# Side-chain replacements in a nanobody against anti-sigma F factor antagonist

The target is the anti-sigma F factor antagonist from Eubacteriales.

Target sequence: MKIKTEVQNNILVVRLDGEIDHHSSTLIKETVDQLYQKHRVRHILFDFKDVTFMDSSGIGMLMGRYRSTIIGGGKVMLVEVKPEVDKILQLSGIYKLMKLYKDETVAVANL

Starting nanobody, numbered sequentially along the chain: QLQLVESGGGLVQAGGSLRLSCTASGRAYVMGWFRQGPGKEREFVARITWEFDLPYYADSVKGRFTISRDNAKNTLYLQMNSLKSEDTAVYYCAAGDSYTAIGPNEYLSWGKGTRVTVSS

Predicted structure:
């Protein structure tokens, strides 16, 4: 799992490359929580373009970040989700908490 | 392992309603209801993600059943409306740690069940 981060305006952009499982979910959680607090951003955008697999631990990781963002009045946004990962996201019901957009440009435009 | 105790089962006429309850000894990531009719395999009915109150339903019960929870009482509910004879089963409360769980093997703790009989 490779994690690249950027801060754009009031958004922490998190670009994920690899598989999201129990181990990598912990790494993503630690990286995102540190940077979210450090940069005092409001929103988090997860870029799933290079995510090839995700299990239920990834759902827990996303829900935890949702909890953090609603405290500050922010949103979690998802982009570039592949069909296999989309099925897991749908099955969990998580789309009731956060929206999927086609890409980063569309997500930012809908803030 | 959580201890799960179901209640609220009984005999009801078709078209009627029942509310099932399940009291848990602790918290789980997800809790849900399964049912097993005579000569059938145990089947998924509904699940709720406890923290965020995210329900998920089997297609056969959508629009008729409502899963809910009371955080203060540590209690899961299943409101069953517009009951049909096909809903006759033993209903089981279950708890697990998988946010996507729909198979019985994905659940870690089970109640002993409560019987629902729907008469025509």
């Amino acid at each position: 799992m490779k994690i690249k981060t950027e801060v754009q305006n009031n958004i922490l952009v998190v670009r994920l490359d690899g598989e999201i499982d129990h181990h990598s979910s912990t790494l993503i959680k630690e990286t995102v929580d540190q940077l979210y607090q450090k940069h005092r951003v409001r929103h988090i955008l997860f870029d799933f373009k290079d995510v090839t697999f995700m299990d239920s631990s990834g759902i827990g990781m996303l829900m935890g970040r949702y909890r953090s963002t609603i405290i500050g009045g922010g949103k979690v946004m998802l982009v570039e989700v592949k069909p296999e990962v989309d099925k897991i996201l749908q099955l969990s019901g998580i789309y009731k908490l956060m929206k999927l957009y086609k890409d980063e440009t569309v997500a930012v435009a809908n803030l | 392992q959580l201890q799960l105790v179901e209640s609220g089962g009984g005999l009801v006429q078709a078209g009627g309603s029942l509310r099932l309850s399940c009291t848990a000894s602790g918290r789980a990531y997800v809790m849900g209801w399964f049912r097993q009719g005579p000569g059938k395999e145990r089947e998924f009915v509904a699940r709720i993600t406890w923290e965020f109150d995210l329900p998920y339903y089997a297609d056969s019960v959508k629009g008729r059943f409502t899963i809910s929870r009371d955080n203060a009482k540590n209690t899961l509910y299943l409101q069953m409306n517009s009951l049909k004879s096909e809903d006759t089963a033993v209903y089981y409360c279950a708890a697990g740690d998988s946010y996507t769980a729909i198979g019985p093997n994905e659940y870690l703790s089970w109640g002993k069940g409560t019987r629902v009989t729907v008469s025509s």

Every binding outcome here is computed from structures that are themselves predictions, and nothing is measured.

## F52I

It seems that F52I, placed in the starting nanobody, is unfavorable to predicted binding. F52 sits in the binder's CDR2 loop, where its ring rests against target M63, Y66, R67 and L97. The isoleucine design has no reliable pose, perhaps because a short, branched side chain cannot cover that broad patch.

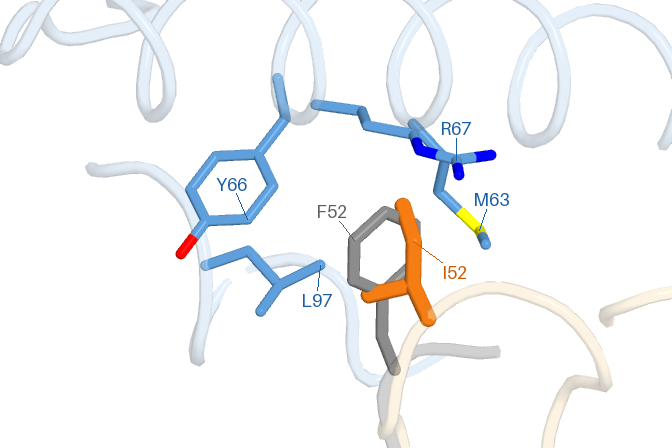
F52I beside target M63, Y66, R67 and L97, with the old side chain gray, the new one orange and target residues blue. Each close-up shows one of several predicted models, with close polar atoms joined by dashes; only those that persist from model to model count as bonds in the text.

## T49F

If T49F is applied to the starting binder, predicted binding goes down sharply. The small CDR2 threonine lies against target M63, and with phenylalanine there the complex becomes uncertain. A large ring probably crowds this spot.

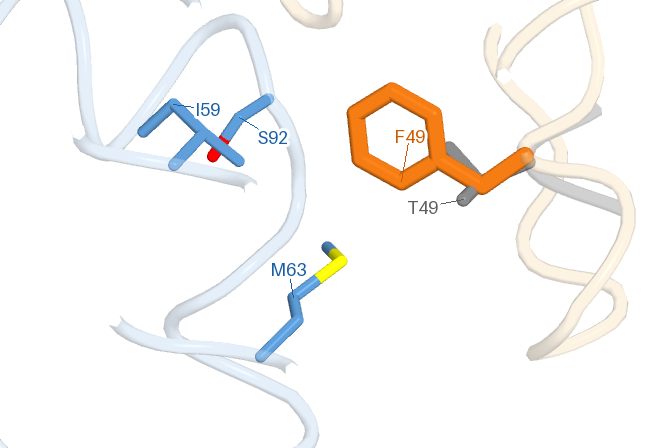
T49F with target I59, M63 and S92.

## D97Y

The computed effect of D97Y on binding is strongly detrimental. D97, in the binder's CDR3, makes no consistent contact with the target, and the tyrosine design cannot be placed reliably. The contacts do not explain the loss, though the aspartate may help shape its loop.

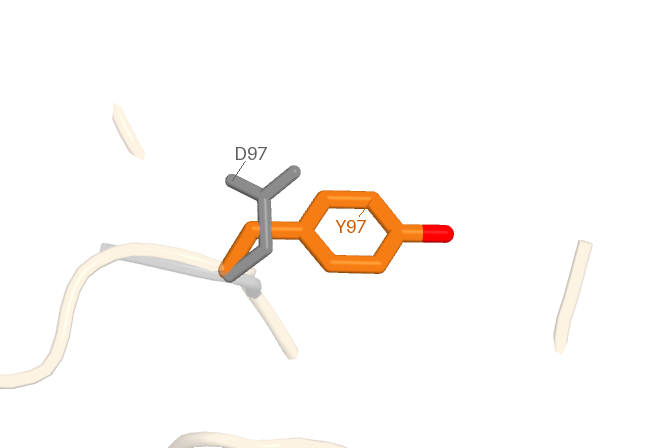
D97Y laid onto the earlier design's pose, with no target residue near enough to draw.

## L54F/T100I

If L54F/T100I is made, binding to the target is predicted to be much poorer. Binder L54 in CDR2 normally meets target K96 and L97, while T100 in CDR3 meets target L91 and S92. Both replacements add bulk, and the design finds no settled pose. Either or both could be responsible.

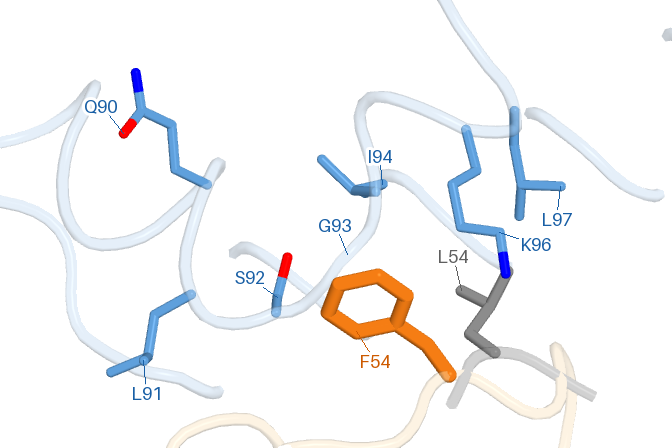
The L54F replacement with target Q90, L91, S92, G93, I94, K96 and L97.

## S98Y/Y99V

Grafting S98Y/Y99V onto the best design so far, still the starting one, greatly loosens its modelled grip. In CDR3, S98 only grazes target S56, whereas Y99 covers target I59, G60 and M63 and hydrogen-bonds to S56 through its backbone. Shifting the tyrosine one place earlier leaves the pose unresolved, suggesting that a ring at 98 cannot stand in for one at 99.

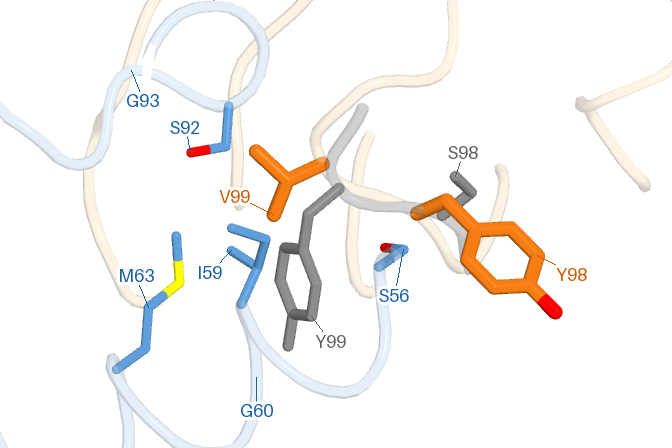
S98Y/Y99V laid onto the earlier design's pose, near target S56, I59, G60 and M63.

## Y99V

The thing to know about Y99V is that, even alone, it severely weakens the predicted interaction. No dependable pose remains. Valine could in principle make the same backbone hydrogen bond, so the missing ring is the likelier cause. Target G60 has no side chain, leaving a flat stretch of helix that should suit an aromatic face.

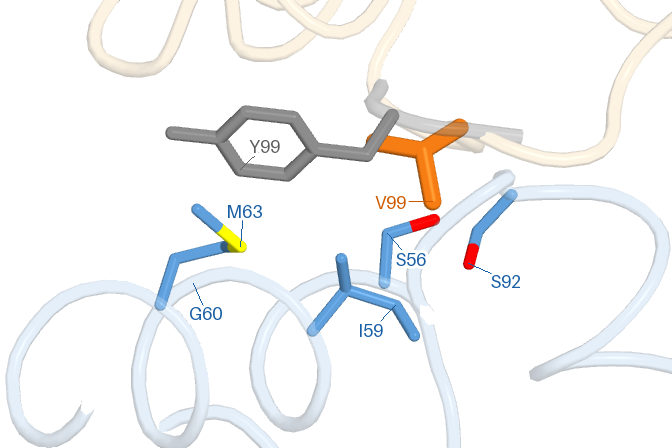
Y99V with target S56, I59, G60, M63 and S92.

## S98H

It seems that S98H, placed in the best design so far, is unfavorable to computed binding. The binder's serine merely brushes target S56, yet histidine leaves the docking in doubt. So faint a contact explains little, but room in this part of CDR3 may be limited.

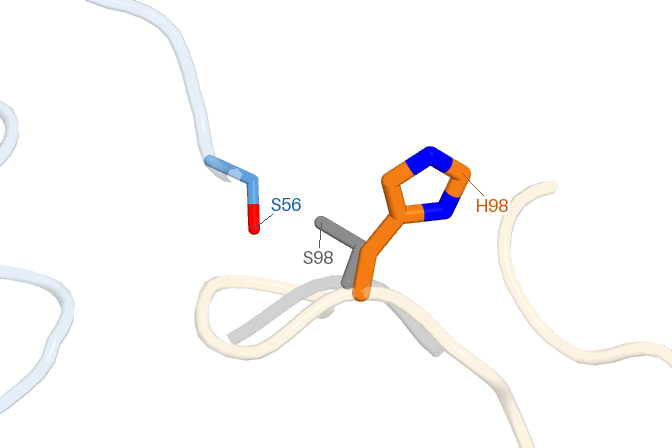
S98H beside target S56.

## F52S

If F52S is applied to the binder, binding is expected to drop steeply. The ring that lay against target M63, Y66, R67 and L97 is gone, and no clear pose emerges. Serine is small and polar, so it presumably leaves this largely hydrophobic patch uncovered.

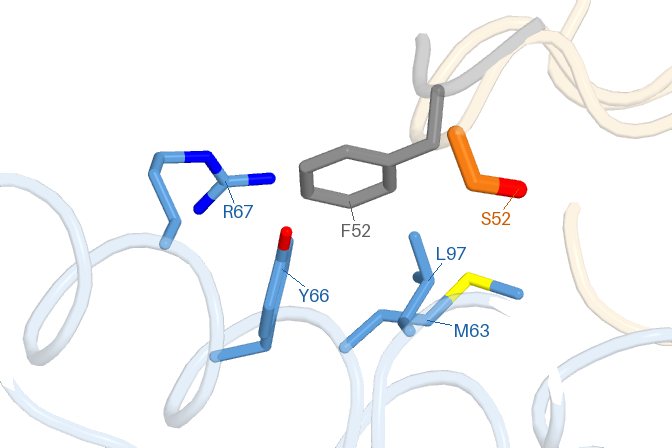
F52S laid onto the earlier design's pose, with target M63, Y66, R67 and L97.

## D53G/P55Y

The predicted effect of D53G/P55Y on binding is strongly favorable, and both replacements are carried forward. Binder P55 hardly reaches target K96, whereas Y55 lies against it and forms a hydrogen bond with it. Position 53 has no lasting target contact before or after.

Nearby, binder L54 gains contacts with target M63, G93 and I94, while binder T49 leaves M63. Adding a flexible glycine and removing a rigid proline may let CDR2 seat its leucine more fully, but this design cannot separate the two contributions.

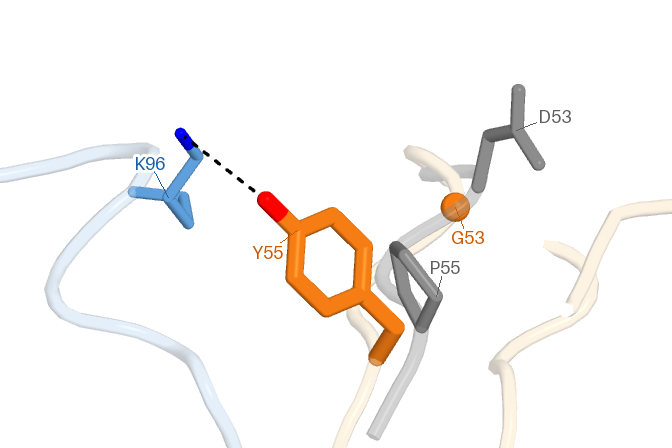
D53G/P55Y with target K96.

## R47K

If R47K is made, binding to the target is predicted to be better, and the lysine is kept. At the base of CDR2, either side chain hydrogen-bonds to the backbone of target L91. The differences lie elsewhere: binder Y56 gains target Q90, and binder I102 gains target L91 as binder T100 loses it. The slimmer lysine may preserve the bond while letting its neighbors settle more closely.

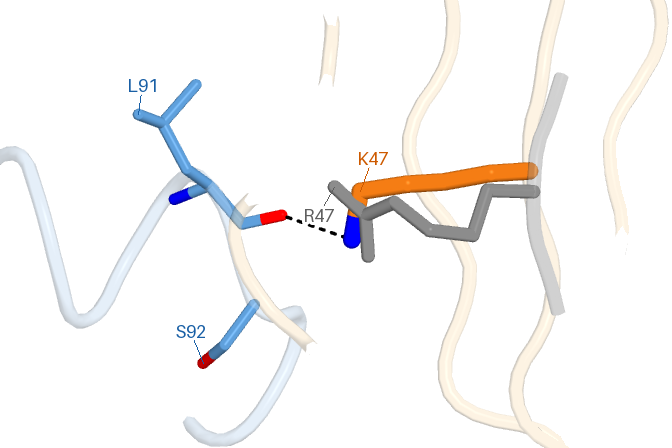
R47K with target L91 and S92.

## Y55T

Grafting Y55T onto the best design so far leaves its modelled grip about the same, so Y55 stays. In this comparison the binder's tyrosine only skims target G93 and K96, and threonine skims G93 alone. The ring therefore looks dispensable, and the gain from D53G/P55Y may owe more to the glycine or to losing the proline.

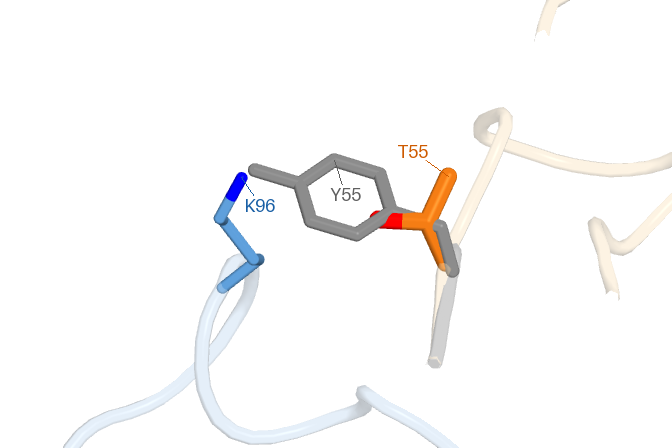
Y55T beside target K96.

## T100L

The thing to know about T100L is that it strengthens the predicted interaction, and it joins the replacements carried forward. Just before this change, binder T100 rests only on target S56. Leucine keeps that contact and adds target D55, I59, I88 and S92. Its longer nonpolar side chain appears to bridge two helical segments of the target, reaching an isoleucine on each.

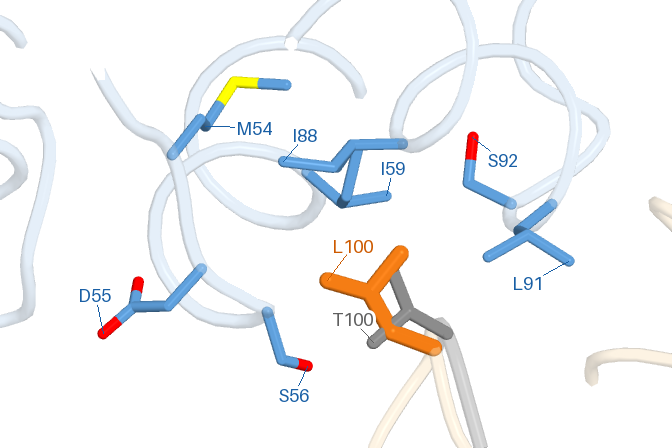
T100L with target M54, D55, S56, I59, I88, L91 and S92.

## F52Y

It seems that F52Y, placed in the best design so far, is unfavorable to predicted binding. Tyrosine retains target M63, Y66 and L97 and gains a backbone hydrogen bond with target K96, but loses the contact with R67. Accommodating the hydroxyl may shift the ring, at a cost the new bond does not repay.

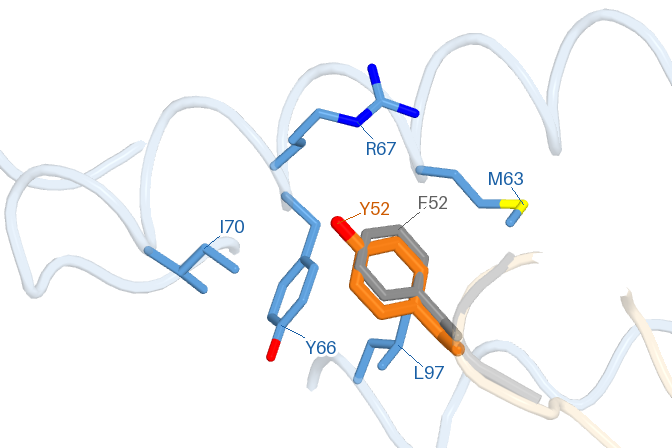
F52Y with target M63, Y66, R67, I70 and L97.

## F52L

If F52L is applied to the binder, computed binding falls a long way. Leucine still touches target M63, Y66, R67 and L97, although binder E51 no longer leans on M63. That small difference hardly accounts for the drop. A flat ring probably fits these same neighbors more snugly than a branched chain does.

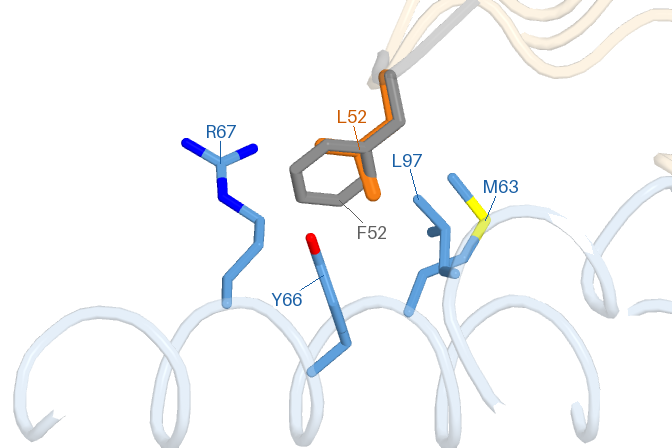
F52L with target M63, Y66, R67 and L97.

## L54W

The modelled effect of L54W on binding is highly detrimental. Binder L54 now nestles among target M63, G93, I94, K96 and L97, and the tryptophan design has no trustworthy pose. The double ring is probably too large for a space that leucine already fills.

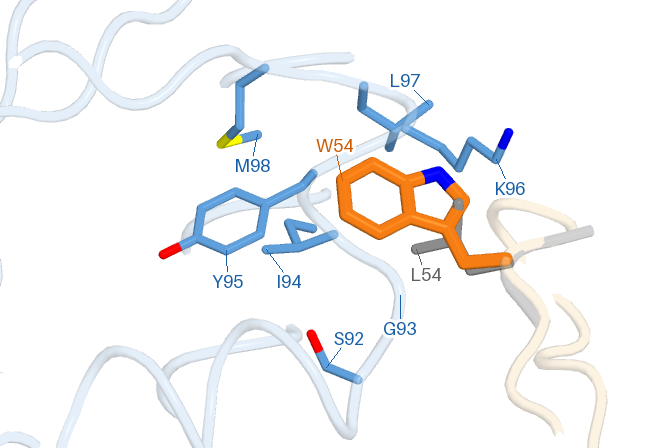
L54W laid onto the earlier design's pose, with target residues S92 through M98.

## L54N

If L54N is made, binding to the target is expected to be far poorer. Asparagine is close to leucine in size, yet this design also lacks a well-defined pose. A polar amide among target M63, I94 and L97 would likely give up water without finding good hydrogen-bond partners. The site appears to select for both size and hydrophobicity.

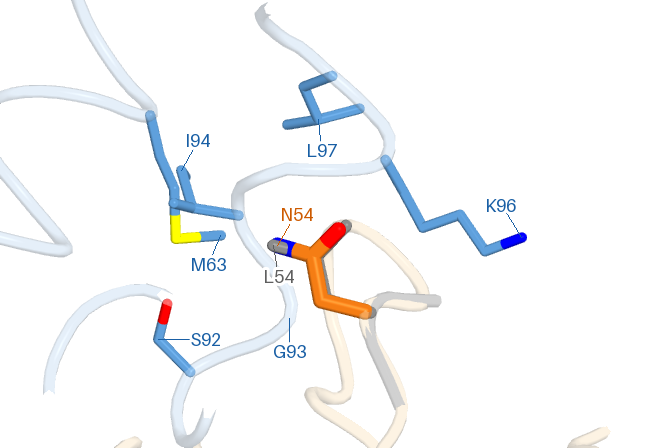
L54N laid onto the earlier design's pose, with target M63, S92, G93, I94, K96 and L97.

## Y55R/Y56K

Grafting Y55R/Y56K onto the best design so far greatly loosens its predicted grip. Beforehand, binder Y55 lies on target K96 and binder Y56 on target Q90 and L91, but afterward the placement is uncertain. New positive charges near K96 may be repelled, and losing the Y56 ring may expose L91. Neither replacement is tested alone, so the cause stays open.

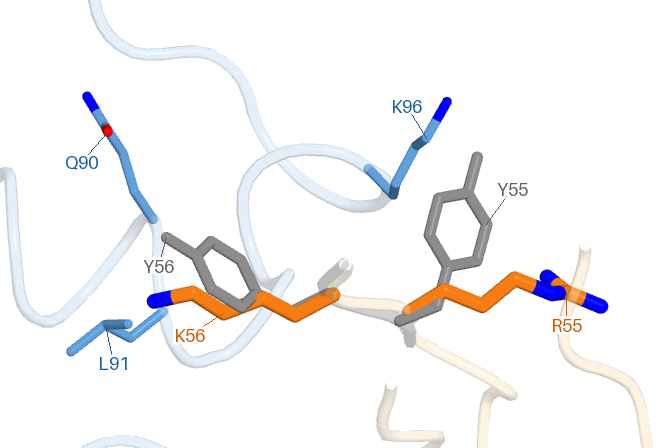
Y55R/Y56K laid onto the earlier design's pose, with target Q90, L91 and K96.

## R47K/D53G/P55Y/T100L and what the target wants

The best design overall carries R47K/D53G/P55Y/T100L. It is predicted to bind far better than the starting nanobody, and its interface is modelled with confidence.

Final sequence: QLQLVESGGGLVQAGGSLRLSCTASGRAYVMGWFRQGPGKEREFVAKITWEFGLYYYADSVKGRFTISRDNAKNTLYLQMNSLKSEDTAVYYCAAGDSYLAIGPNEYLSWGKGTRVTVSS

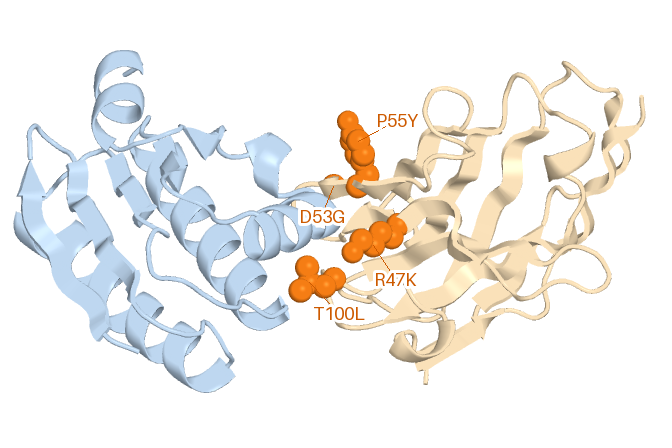
The whole final complex, with the target pale blue, the binder pale orange and side chains that differ from the start as orange spheres.

The predictions favor a binder that covers the target's helices with closely fitted hydrophobic side chains. Around target M63, that means phenylalanine at binder position 52, leucine at 54 and tyrosine at 99. Leucine at 100 extends the coverage to target I59 and I88, while binder Y56 and I102 cover target L91.

Polar contacts accompany this core. Lysine is preferred to arginine at binder position 47, where it bonds to the target's L91 backbone. Binder E51 forms a salt bridge with target R67, though no replacement tests its value. Within CDR2, glycine at 53 together with tyrosine at 55 is favored over the aspartate and proline pair, and threonine serves about as well at 55.

The predictions argue against smaller or more polar residues at binder position 52, tryptophan or asparagine at 54, valine at 99 and paired positive charges at 55 and 56. They also disfavor the rings tried at 49, 97 and 98, so added bulk seems useful only where the target has room for it.